# A Three-Helix Minibinder Against a GspE N-Terminal Domain: Interface Edits and Predicted Effects

The target is the N-terminal domain-containing protein GspE of the type II secretion system from Nitrospina sp.; GspE is the ATPase that powers this secretion machinery.

Target sequence: MIIEWKKGFTNFILETSLVSKEDLDKALSIQLTTRPPLGQLALDNKWLTRENIFKILQAQRDPERKNKRFGEVAIELGFLNEFQVSDLVISQNYPATFIGEILLSEKILKKNELIRALTEFNKLIKESS

The site combines three surfaces: the N-terminal stretch around Trp5 and Lys6, the loop from Tyr94 to Phe98, and the helical face from Lys111 to Lys126. Asn45, Trp47, Asp87 and Ser91 line one edge.

The binder is a 63-residue minibinder with three helices.

Starting sequence: SQIEEQYYLLNFGKLVARMIRDAGNELSEQQIRDLRRIARDIKRALRKAGALHLVRRIEAAAQ

Folding the sequences together gives this model.
């Protein structure tokens, strides 16, 4: 049971003082304002290539597709199916680049520090389940 | 919600998978073992929740 994963890791970071409150608040603010485009999510999943994305974007500019979104056009062209698009939309609606990724990219934590934190957090989750 | 927790775990697992994939010579054998254990535990939790498609997305991120 992993009901508290999201809240738990943020609290774990605070309790262990791995980062200052100021730095964590900055990372949380970045997380809240970040929403990856559907094409990027599909690229990450290896469901689309960069060439596929280019073709979808070009097709979206067609006046006949004026009101069609990226996912709809991707389905029309056969690059994604409805289940894949639905899955990516859910990913956008629960947006969180995992906070650890932001801590790395903002250079708030070093890679070894994050790995240690993730390892200890994972142990705590397993022990509490 | 259950959906929110599953997609949180997806994002956690994707980061871990990418760290392993991109490690090169930067991480110790112990660090790699720790990351692989975390990835395994995340995927196990998603499988128990019936979210097999999210497990496949984590595995795709590892490639």
């Amino acid at each position: 049971m992993i009901i508290e994963w999201k809240k738990g890791f943020t609290n774990f970071i605070l309790e262990t003082s791995l980062v200052s409150k100021e730095d964590l608040d900055k990372a949380l603010s970045i997380q809240l304002t970040t929403r990856p485009p559907l094409g990027q999510l599909a690229l990450d999943n290896k469901w689309l290539t960069r060439e596929n994305i280019f073709k979808i974007l070009q097709a979206q500019r067609d006046p006949e597709r004026k009101n069609k979104r990226f996912g709809e056009v991707a389905i029309e062209l056969g690059f994604l199916n409805e289940f894949q698009v639905s899955d990516l939309v859910i990913s956008q609606n629960y947006p969180a680049t995992f906070i650890g990724e932001i801590l790395l990219s903002e250079k708030i934590l070093k890679k070894n520090e994050l790995i240690r934190a993730l390892t200890e957090f994972n142990k705590l989750i397993k022990e509490s389940s | 919600s259950q959906i929110e927790e599953q997609y949180y775990l997806l994002n956690f697992g994707k980061l871990v998978a990418r760290m392993i994939r991109d490690a090169g010579n930067e991480l110790s054998e112990q660090q790699i073992r720790d990351l692989r254990r975390i990835a395994r535990d995340i995927k196990r939790a998603l499988r128990k929740a019936g979210a097999l498609h999210l497990v496949r997305r984590i595995e795709a991120a590892a490639q």

Helix 1 lies on Trp5 and the 94–98 loop, helix 2 follows the 111–126 face, and helix 3 contributes mainly Arg57, which pairs with target Asp87. The structures and the binding effects below are a prediction model's plausible estimates; none is measured. Each mutant is compared with the baseline, the best design up to that point.

## 1. I38H + A60R

Where I38H + A60R is made, this binder's predicted affinity slips by a wide margin, and the baseline stands. Ile38, in helix 2, packs against target Leu118 and Asn122. His38 keeps both contacts and adds hydrogen bonds to Asn122 and the Leu118 backbone. In helix 3, residue 60 touches Asn45 before and after. Polar histidine possibly suits the greasy Leu118 surface less well, but the two edits are not separated.

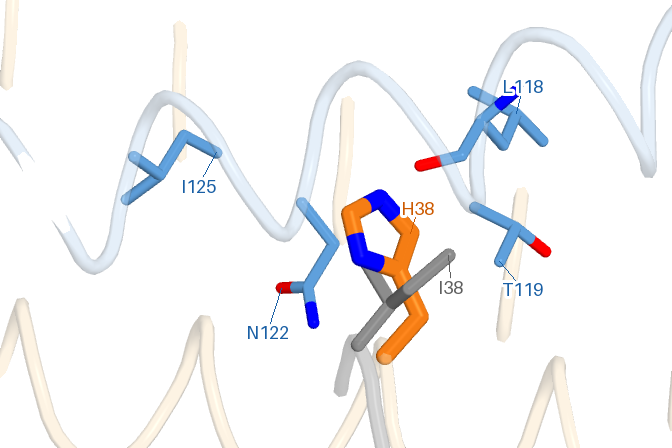
Close-up of I38H, with the old side chain in gray, the new one in orange and target residues Leu118, Thr119, Asn122 and Ile125 in blue. The close-ups each come from a single predicted structure, whose polar contacts are dashed; the description keeps to bonds found in a majority of the models.

## 2. S1A + L27Y

It is S1A + L27Y that is being evaluated, and the resulting binder is predicted to be looser than the baseline, which is kept. At the N-terminus, Ser1 only grazes target Tyr94, and Ala1 loses even that. In the loop before helix 2, Tyr27 stays on Lys111 and Ile115 as Leu27 did, while binder Met19 loses Lys111. The larger tyrosine may crowd Met19; neither edit can be blamed alone.

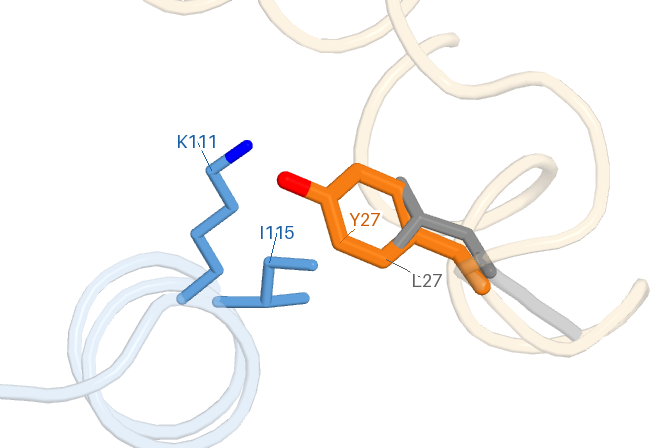
Close-up of L27Y beside target residues Lys111 and Ile115.

## 3. R57M

Mutant: R57M. Predicted effect on binding: destabilizing. The baseline is unchanged. Arg57, in helix 3, forms a salt bridge with target Asp87 and hydrogen bonds with Asn45 and Ser91. Met57 still packs on Asn45 and Trp47 but loses every polar contact. The likely reason is charge: methionine has none to offer Asp87.

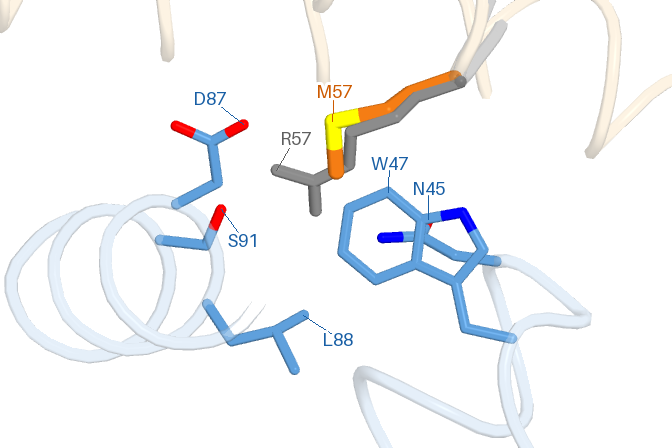
Close-up of R57M beside target residues Asn45, Trp47, Asp87, Leu88 and Ser91.

## 4. A45L + L54F

Where A45L + L54F is made, the binder's predicted affinity slips, so the baseline carries on. Residue 45, in helix 2, has no steady contact as alanine and reaches target Met1 as leucine. Residue 54, in helix 3, gives up a faint touch on Asp87. Nearby, Arg57 loses its hydrogen bonds to Asn45 and Ser91. The new greasy contact probably does not repay that loss, though which edit disturbs Arg57 is unclear.

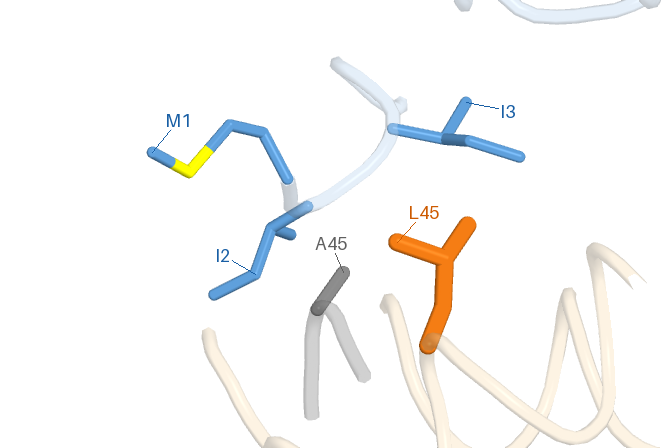
Close-up of A45L beside target residues Met1, Ile2 and Ile3.

## 5. L35F + A61L

It is L35F + A61L being evaluated here, and the resulting binder is predicted to be much looser than the baseline, which remains in place. Phe35, in helix 2, keeps Leu35's contact with target Ile115 and adds Leu118. Leu61, in helix 3, now packs on Lys46. Elsewhere, Leu15 loses Gly100, Leu27 loses Lys111, and Asp41 no longer packs on Lys126. Added bulk may unsettle these neighbors, but the edits' shares are unknown.

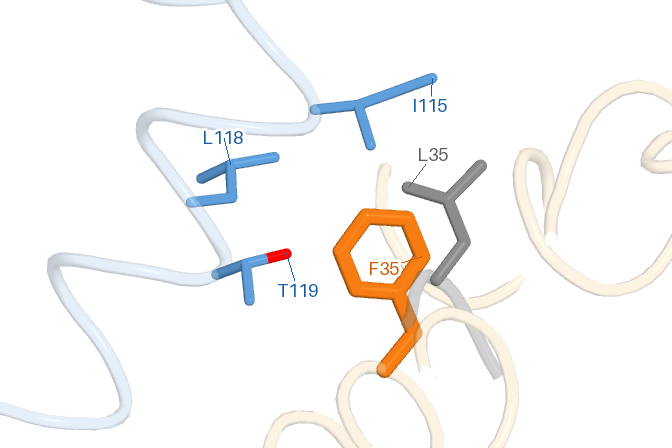
Close-up of L35F beside target residues Ile115, Leu118 and Thr119.

## 6. E4F

Mutant: E4F. Predicted effect on binding: destabilizing. The baseline holds. Glu4, near the start of helix 1, pairs with target Lys6 and packs on Tyr94. Phe4 keeps the aromatic neighbor but loses the salt bridge. The simplest inference is that a negative charge is worth more beside Lys6 than another ring beside Tyr94.

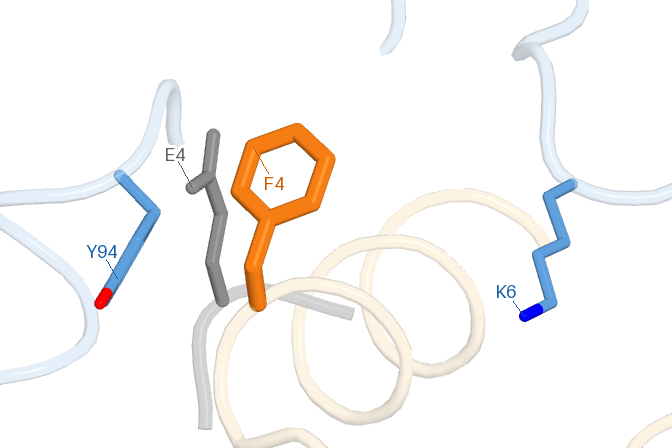
Close-up of E4F beside target residues Lys6 and Tyr94.

## 7. Y7N + N11M

Where Y7N + N11M is made, predicted affinity slips sharply, and the baseline is retained. In helix 1, Tyr7 hydrogen-bonds to target Asp87 and packs on Ile90 and Ser91; Asn7 touches only Tyr94. Asn11's side chain bonds to the Ala96 backbone, whereas Met11 packs on Pro95 and Phe98. Asparagine is smaller than tyrosine and lacks its ring, which may explain part of the loss. The pair hides the effect of N11M.

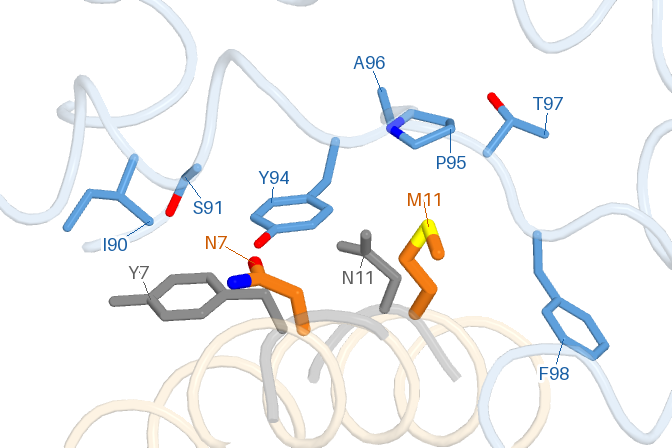
Close-up of Y7N and N11M beside target residues Ile90, Ser91, Tyr94, Pro95, Ala96, Thr97 and Phe98.

## 8. L10K

It is L10K that is being evaluated, and the resulting binder is predicted to be looser than the baseline, which is not replaced. Leu10, in helix 1, merely brushes target Ser91; Lys10 forms a hydrogen bond with it. Meanwhile Arg57 loses its own bond to Ser91 and its packing on Asp87, and Tyr8 comes off Trp5. The new lysine may be competing with Arg57, trading one polar contact for another.

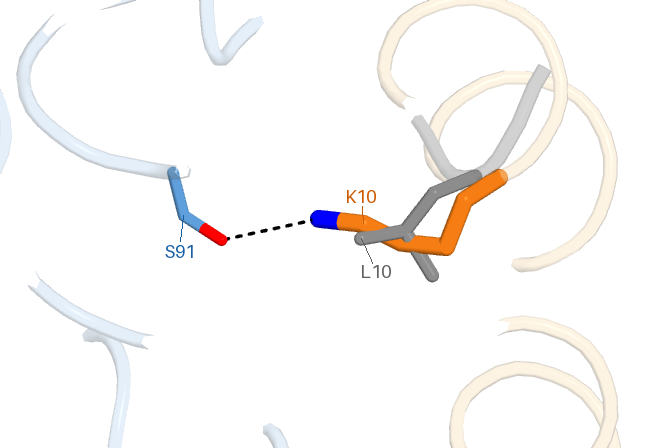
Close-up of L10K beside target residue Ser91.

## 9. Y8N + L10A

Mutant: Y8N + L10A. Predicted effect on binding: destabilizing. The baseline does not change. Tyr8, in helix 1, packs on target Trp5, Lys6 and Phe98, and its side chain bonds to the Trp5 backbone. Asn8 scarcely reaches Phe98, and Ala10 drops Leu10's light touch on Ser91. Glu4's salt bridge with Lys6 and Tyr7's bond to Asp87 also go. Losing tyrosine's large aromatic surface is a plausible cause, with L10A's part unresolved.

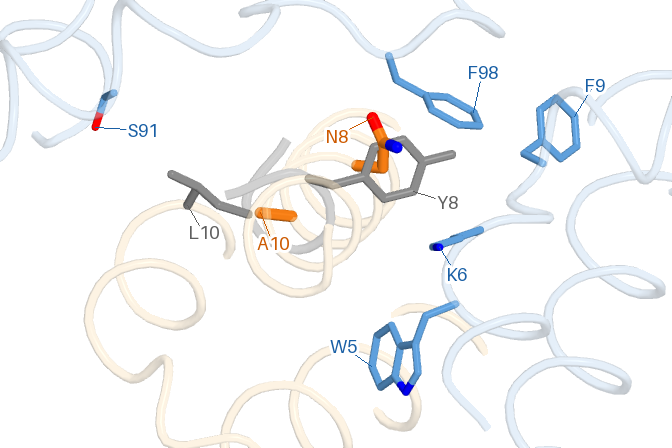
Close-up of Y8N and L10A beside target residues Trp5, Lys6, Phe9, Ser91 and Phe98.

## 10. Q6N + N11P

Where Q6N + N11P is made, the binder's predicted affinity climbs, and this mutant becomes the baseline. Residue 6 has no steady target contact in either form. At position 11, proline gives up asparagine's bond to the Ala96 backbone but packs on Ala96, Thr97 and Phe98. Tyr8 moves from Trp5 and Phe98 to Tyr94 and Pro95. A compact, nonpolar side chain may suit this loop, although the edits were made together.

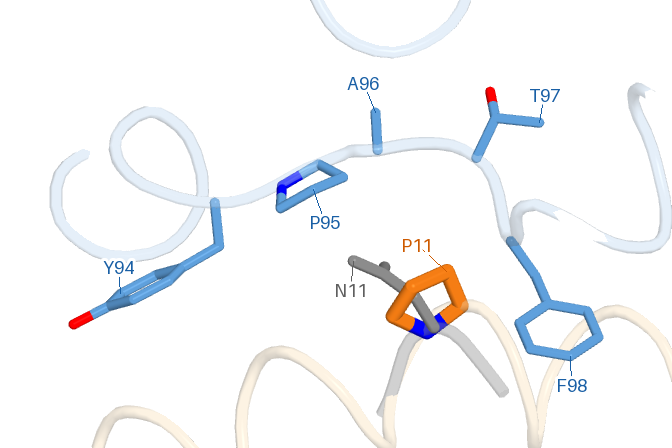
Close-up of N11P beside target residues Tyr94, Pro95, Ala96, Thr97 and Phe98.

## 11. L54M

It is L54M being evaluated, and the resulting binder is predicted to be looser than the baseline, which stays. Residue 54, in helix 3, only skims target Asp87 as either leucine or methionine. The change shows nearby: binder His53 gains a hydrogen bond to Asp87, while Arg57 loses its packing there and its bond to Ser91. His53 may be displacing the more useful arginine.

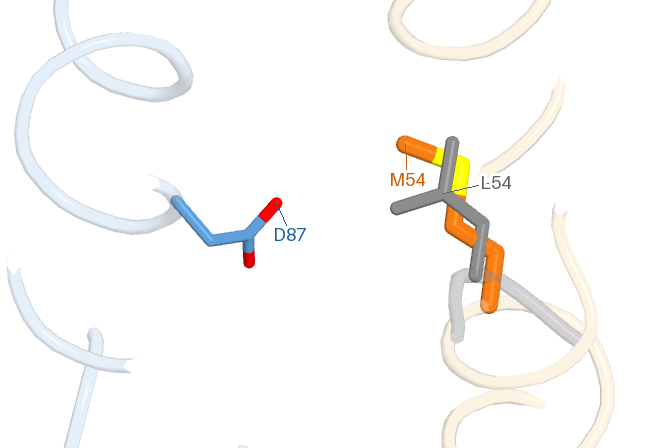
Close-up of L54M beside target residue Asp87.

## 12. A60K

Mutant: A60K. Predicted effect on binding: strongly destabilizing. The baseline survives. Ala60, in helix 3, lies lightly against target Asn45 and Lys46; Lys60 has no steady contact. Across helix 1, Tyr7 trades Ile90 for Asp87, Tyr8 trades Pro95 for Trp5, and Pro11 leaves Ala96. Repulsion between Lys60 and the target's Lys46 is one possibility, but the contacts do not fully account for so large a drop.

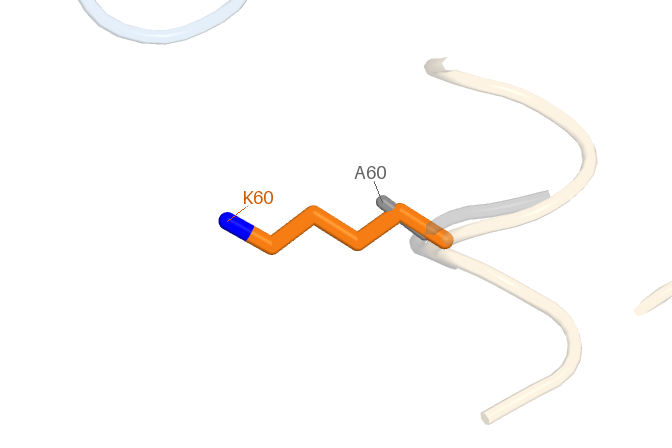
Close-up of A60K, with the old binder laid onto the new pose and no target residue close enough to be drawn.

## 13. L35W + D41A

Where L35W + D41A is made, predicted affinity slips heavily, leaving the baseline as it was. In helix 2, Trp35 packs on target Leu118 instead of Ile115. Further along, Asp41 has a salt bridge with Lys126 and a hydrogen bond to Asn122; Ala41 has neither. The missing negative charge beside Lys126 is a likely contributor, but L35W may also share the cost.

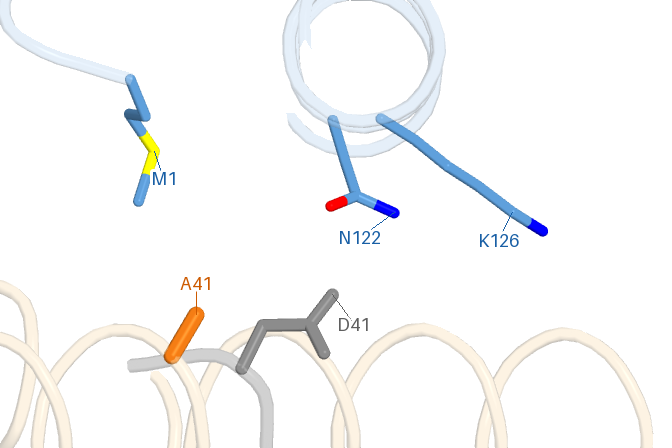
Close-up of D41A beside target residues Met1, Asn122 and Lys126.

## 14. P11Y

It is P11Y that is being evaluated, and the resulting binder is predicted to be far looser than the baseline, which is kept. Pro11 packs on target Ala96, Thr97 and Phe98; Tyr11 rests on Pro95 and Ala96. Tyr8 returns to Trp5, bonding to its backbone, but leaves Tyr94 and Pro95. Tyrosine is probably too bulky for the space proline fills.

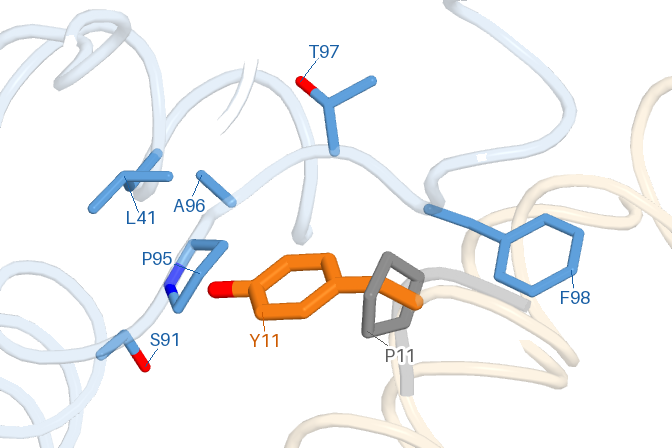
Close-up of P11Y beside target residues Leu41, Ser91, Pro95, Ala96, Thr97 and Phe98.

## 15. K14N + D34L

Mutant: K14N + D34L. Predicted effect on binding: strongly destabilizing. The baseline remains. Lys14, in helix 1, hydrogen-bonds to target Asn45, a contact the shorter Asn14 does not make. Asp34, in helix 2, packs on Thr119, which Leu34 hardly meets. The whole binder also shifts on the target. Asparagine's shorter reach may matter, but neither edit can be singled out.

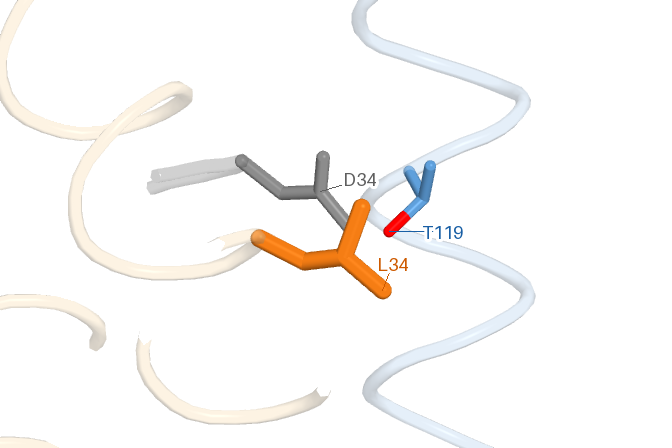
Close-up of D34L beside target residue Thr119.

## 16. Q31K + Q63R

Where Q31K + Q63R is made, this binder's predicted affinity is preserved, and the baseline is not replaced. Residue 31, in helix 2, packs on target Ile115 as glutamine; as lysine it also meets Asn112. Residue 63, at the C-terminus, lightly touches Lys46 in both forms. With the original contacts intact, little change is unsurprising.

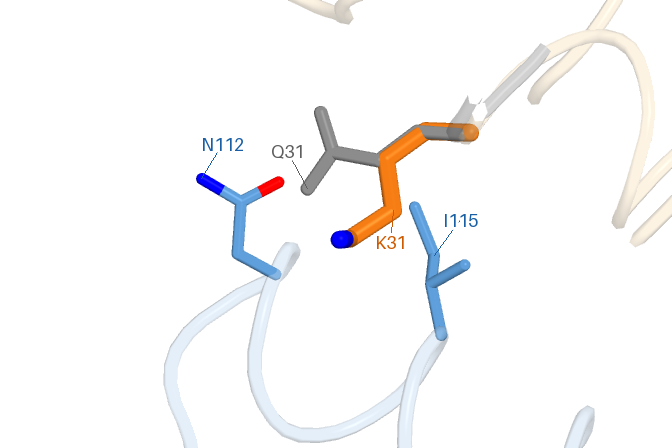
Close-up of Q31K beside target residues Asn112 and Ile115.

## 17. F12V

It is F12V being evaluated, and the resulting binder is predicted to be tighter than the baseline, whose place it takes. Phe12, in helix 1, packs on target Trp5, Phe98 and Leu118; Val12 keeps the first two. Ile3 regains Tyr94, Glu4 packs on Lys6, and Glu5's side chain bonds to the Lys6 backbone. The smaller valine may let the start of helix 1 settle better.

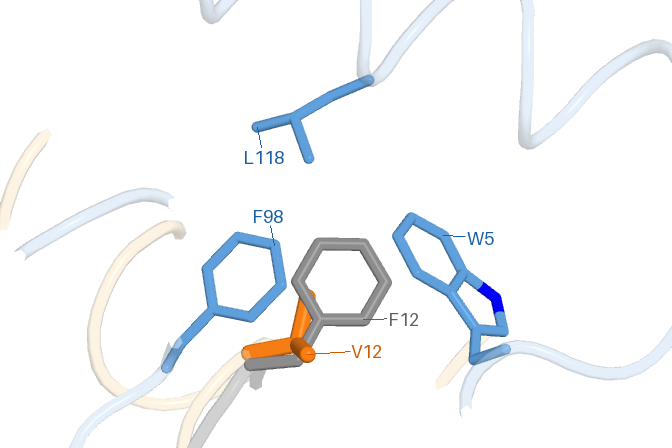
Close-up of F12V beside target residues Trp5, Phe98 and Leu118.

## 18. R57S

Mutant: R57S. Predicted effect on binding: destabilizing. The baseline stands. Arg57 again bridges target Asp87, Asn45 and Ser91, while Ser57 only grazes Asn45. Tyr7 also loses its hydrogen bond to Asp87. Serine is short and uncharged, so it probably cannot replace the pairing with Asp87.

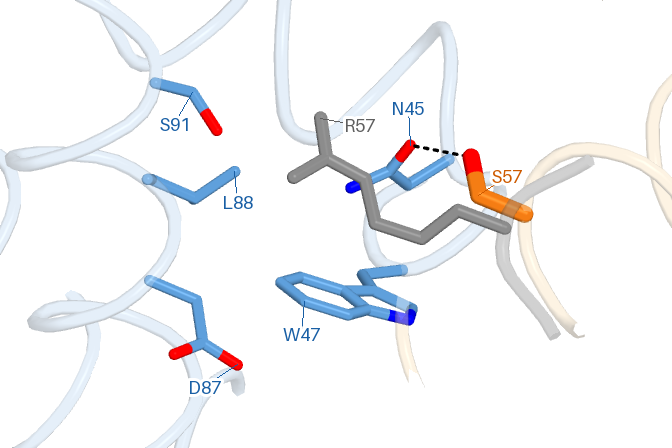
Close-up of R57S beside target residues Asn45, Trp47, Asp87, Leu88 and Ser91.

## 19. L9A

Where L9A is made, predicted affinity is preserved, and the baseline is kept. Residue 9, in helix 1, packs on target Trp5 as leucine or alanine. Tyr8 moves from Trp5 to Tyr94 and Pro95, Ile42 gains Trp5, and Glu5 loses its bond to the Lys6 backbone. These gains and losses may roughly cancel.

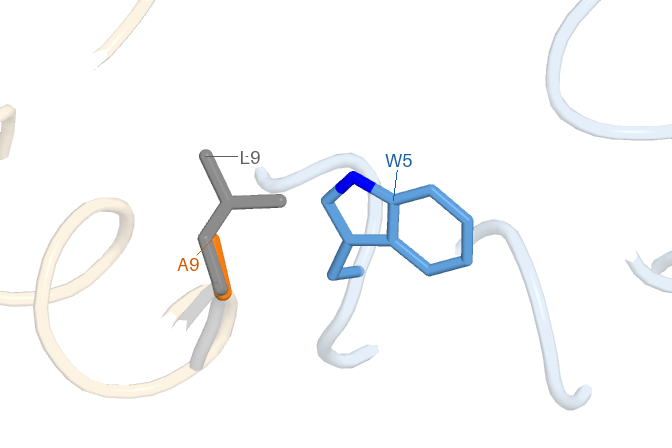
Close-up of L9A beside target residue Trp5.

## Final design

The best design is the F12V mutant, which carries Q6N, N11P and F12V. It is predicted to bind much more tightly than the starting design, through a confidently modelled interface.

Final sequence: SQIEENYYLLPVGKLVARMIRDAGNELSEQQIRDLRRIARDIKRALRKAGALHLVRRIEAAAQ

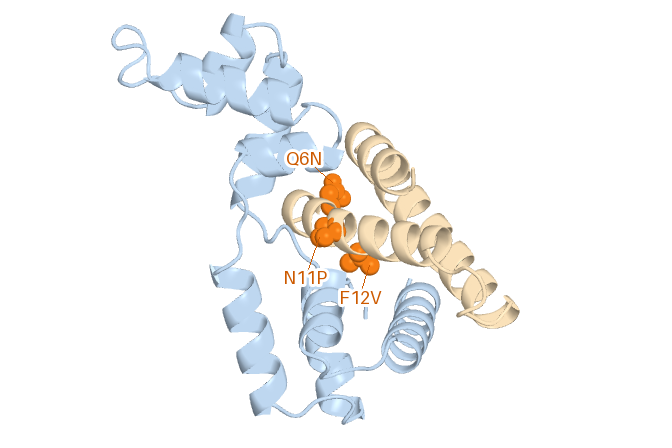
The whole final complex, with the target in pale blue, the binder in pale orange and the side chains that differ from the start as orange spheres.

## What this target wants from a binder

The predictions favor charge where the target offers a partner. Position 57 wants arginine for Asp87, Asn45 and Ser91: both methionine and serine weaken predicted binding. Position 4 wants a negative charge for Lys6. Asp41 appears to play the same role at Lys126, though it was tested only alongside L35W.

Along helix 1, small nonpolar side chains are favored at positions 11 and 12, against the 94–98 loop and Trp5. Valine at 12 helps by itself. Proline at 11 arrived with Q6N, but replacing it with tyrosine is clearly costly. Tyrosines at 7 and 8 look valuable for their aromatic contacts, with the doubt that each was changed only in a pair. Position 9 tolerates trimming to alanine.

On helix 2, leucine at 35 and isoleucine at 38 fit the greasy Ile115 and Leu118 surface; larger aromatics at 35 and histidine at 38 appear only in losing pairs. Position 31 seems permissive.

The predictions advise against lysine at 60, near the target's Lys46, and against edits at 10 or 54 that disturb Arg57. A new contact is not enough by itself: several mutants gain one and still lose predicted affinity when an established partner is disrupted.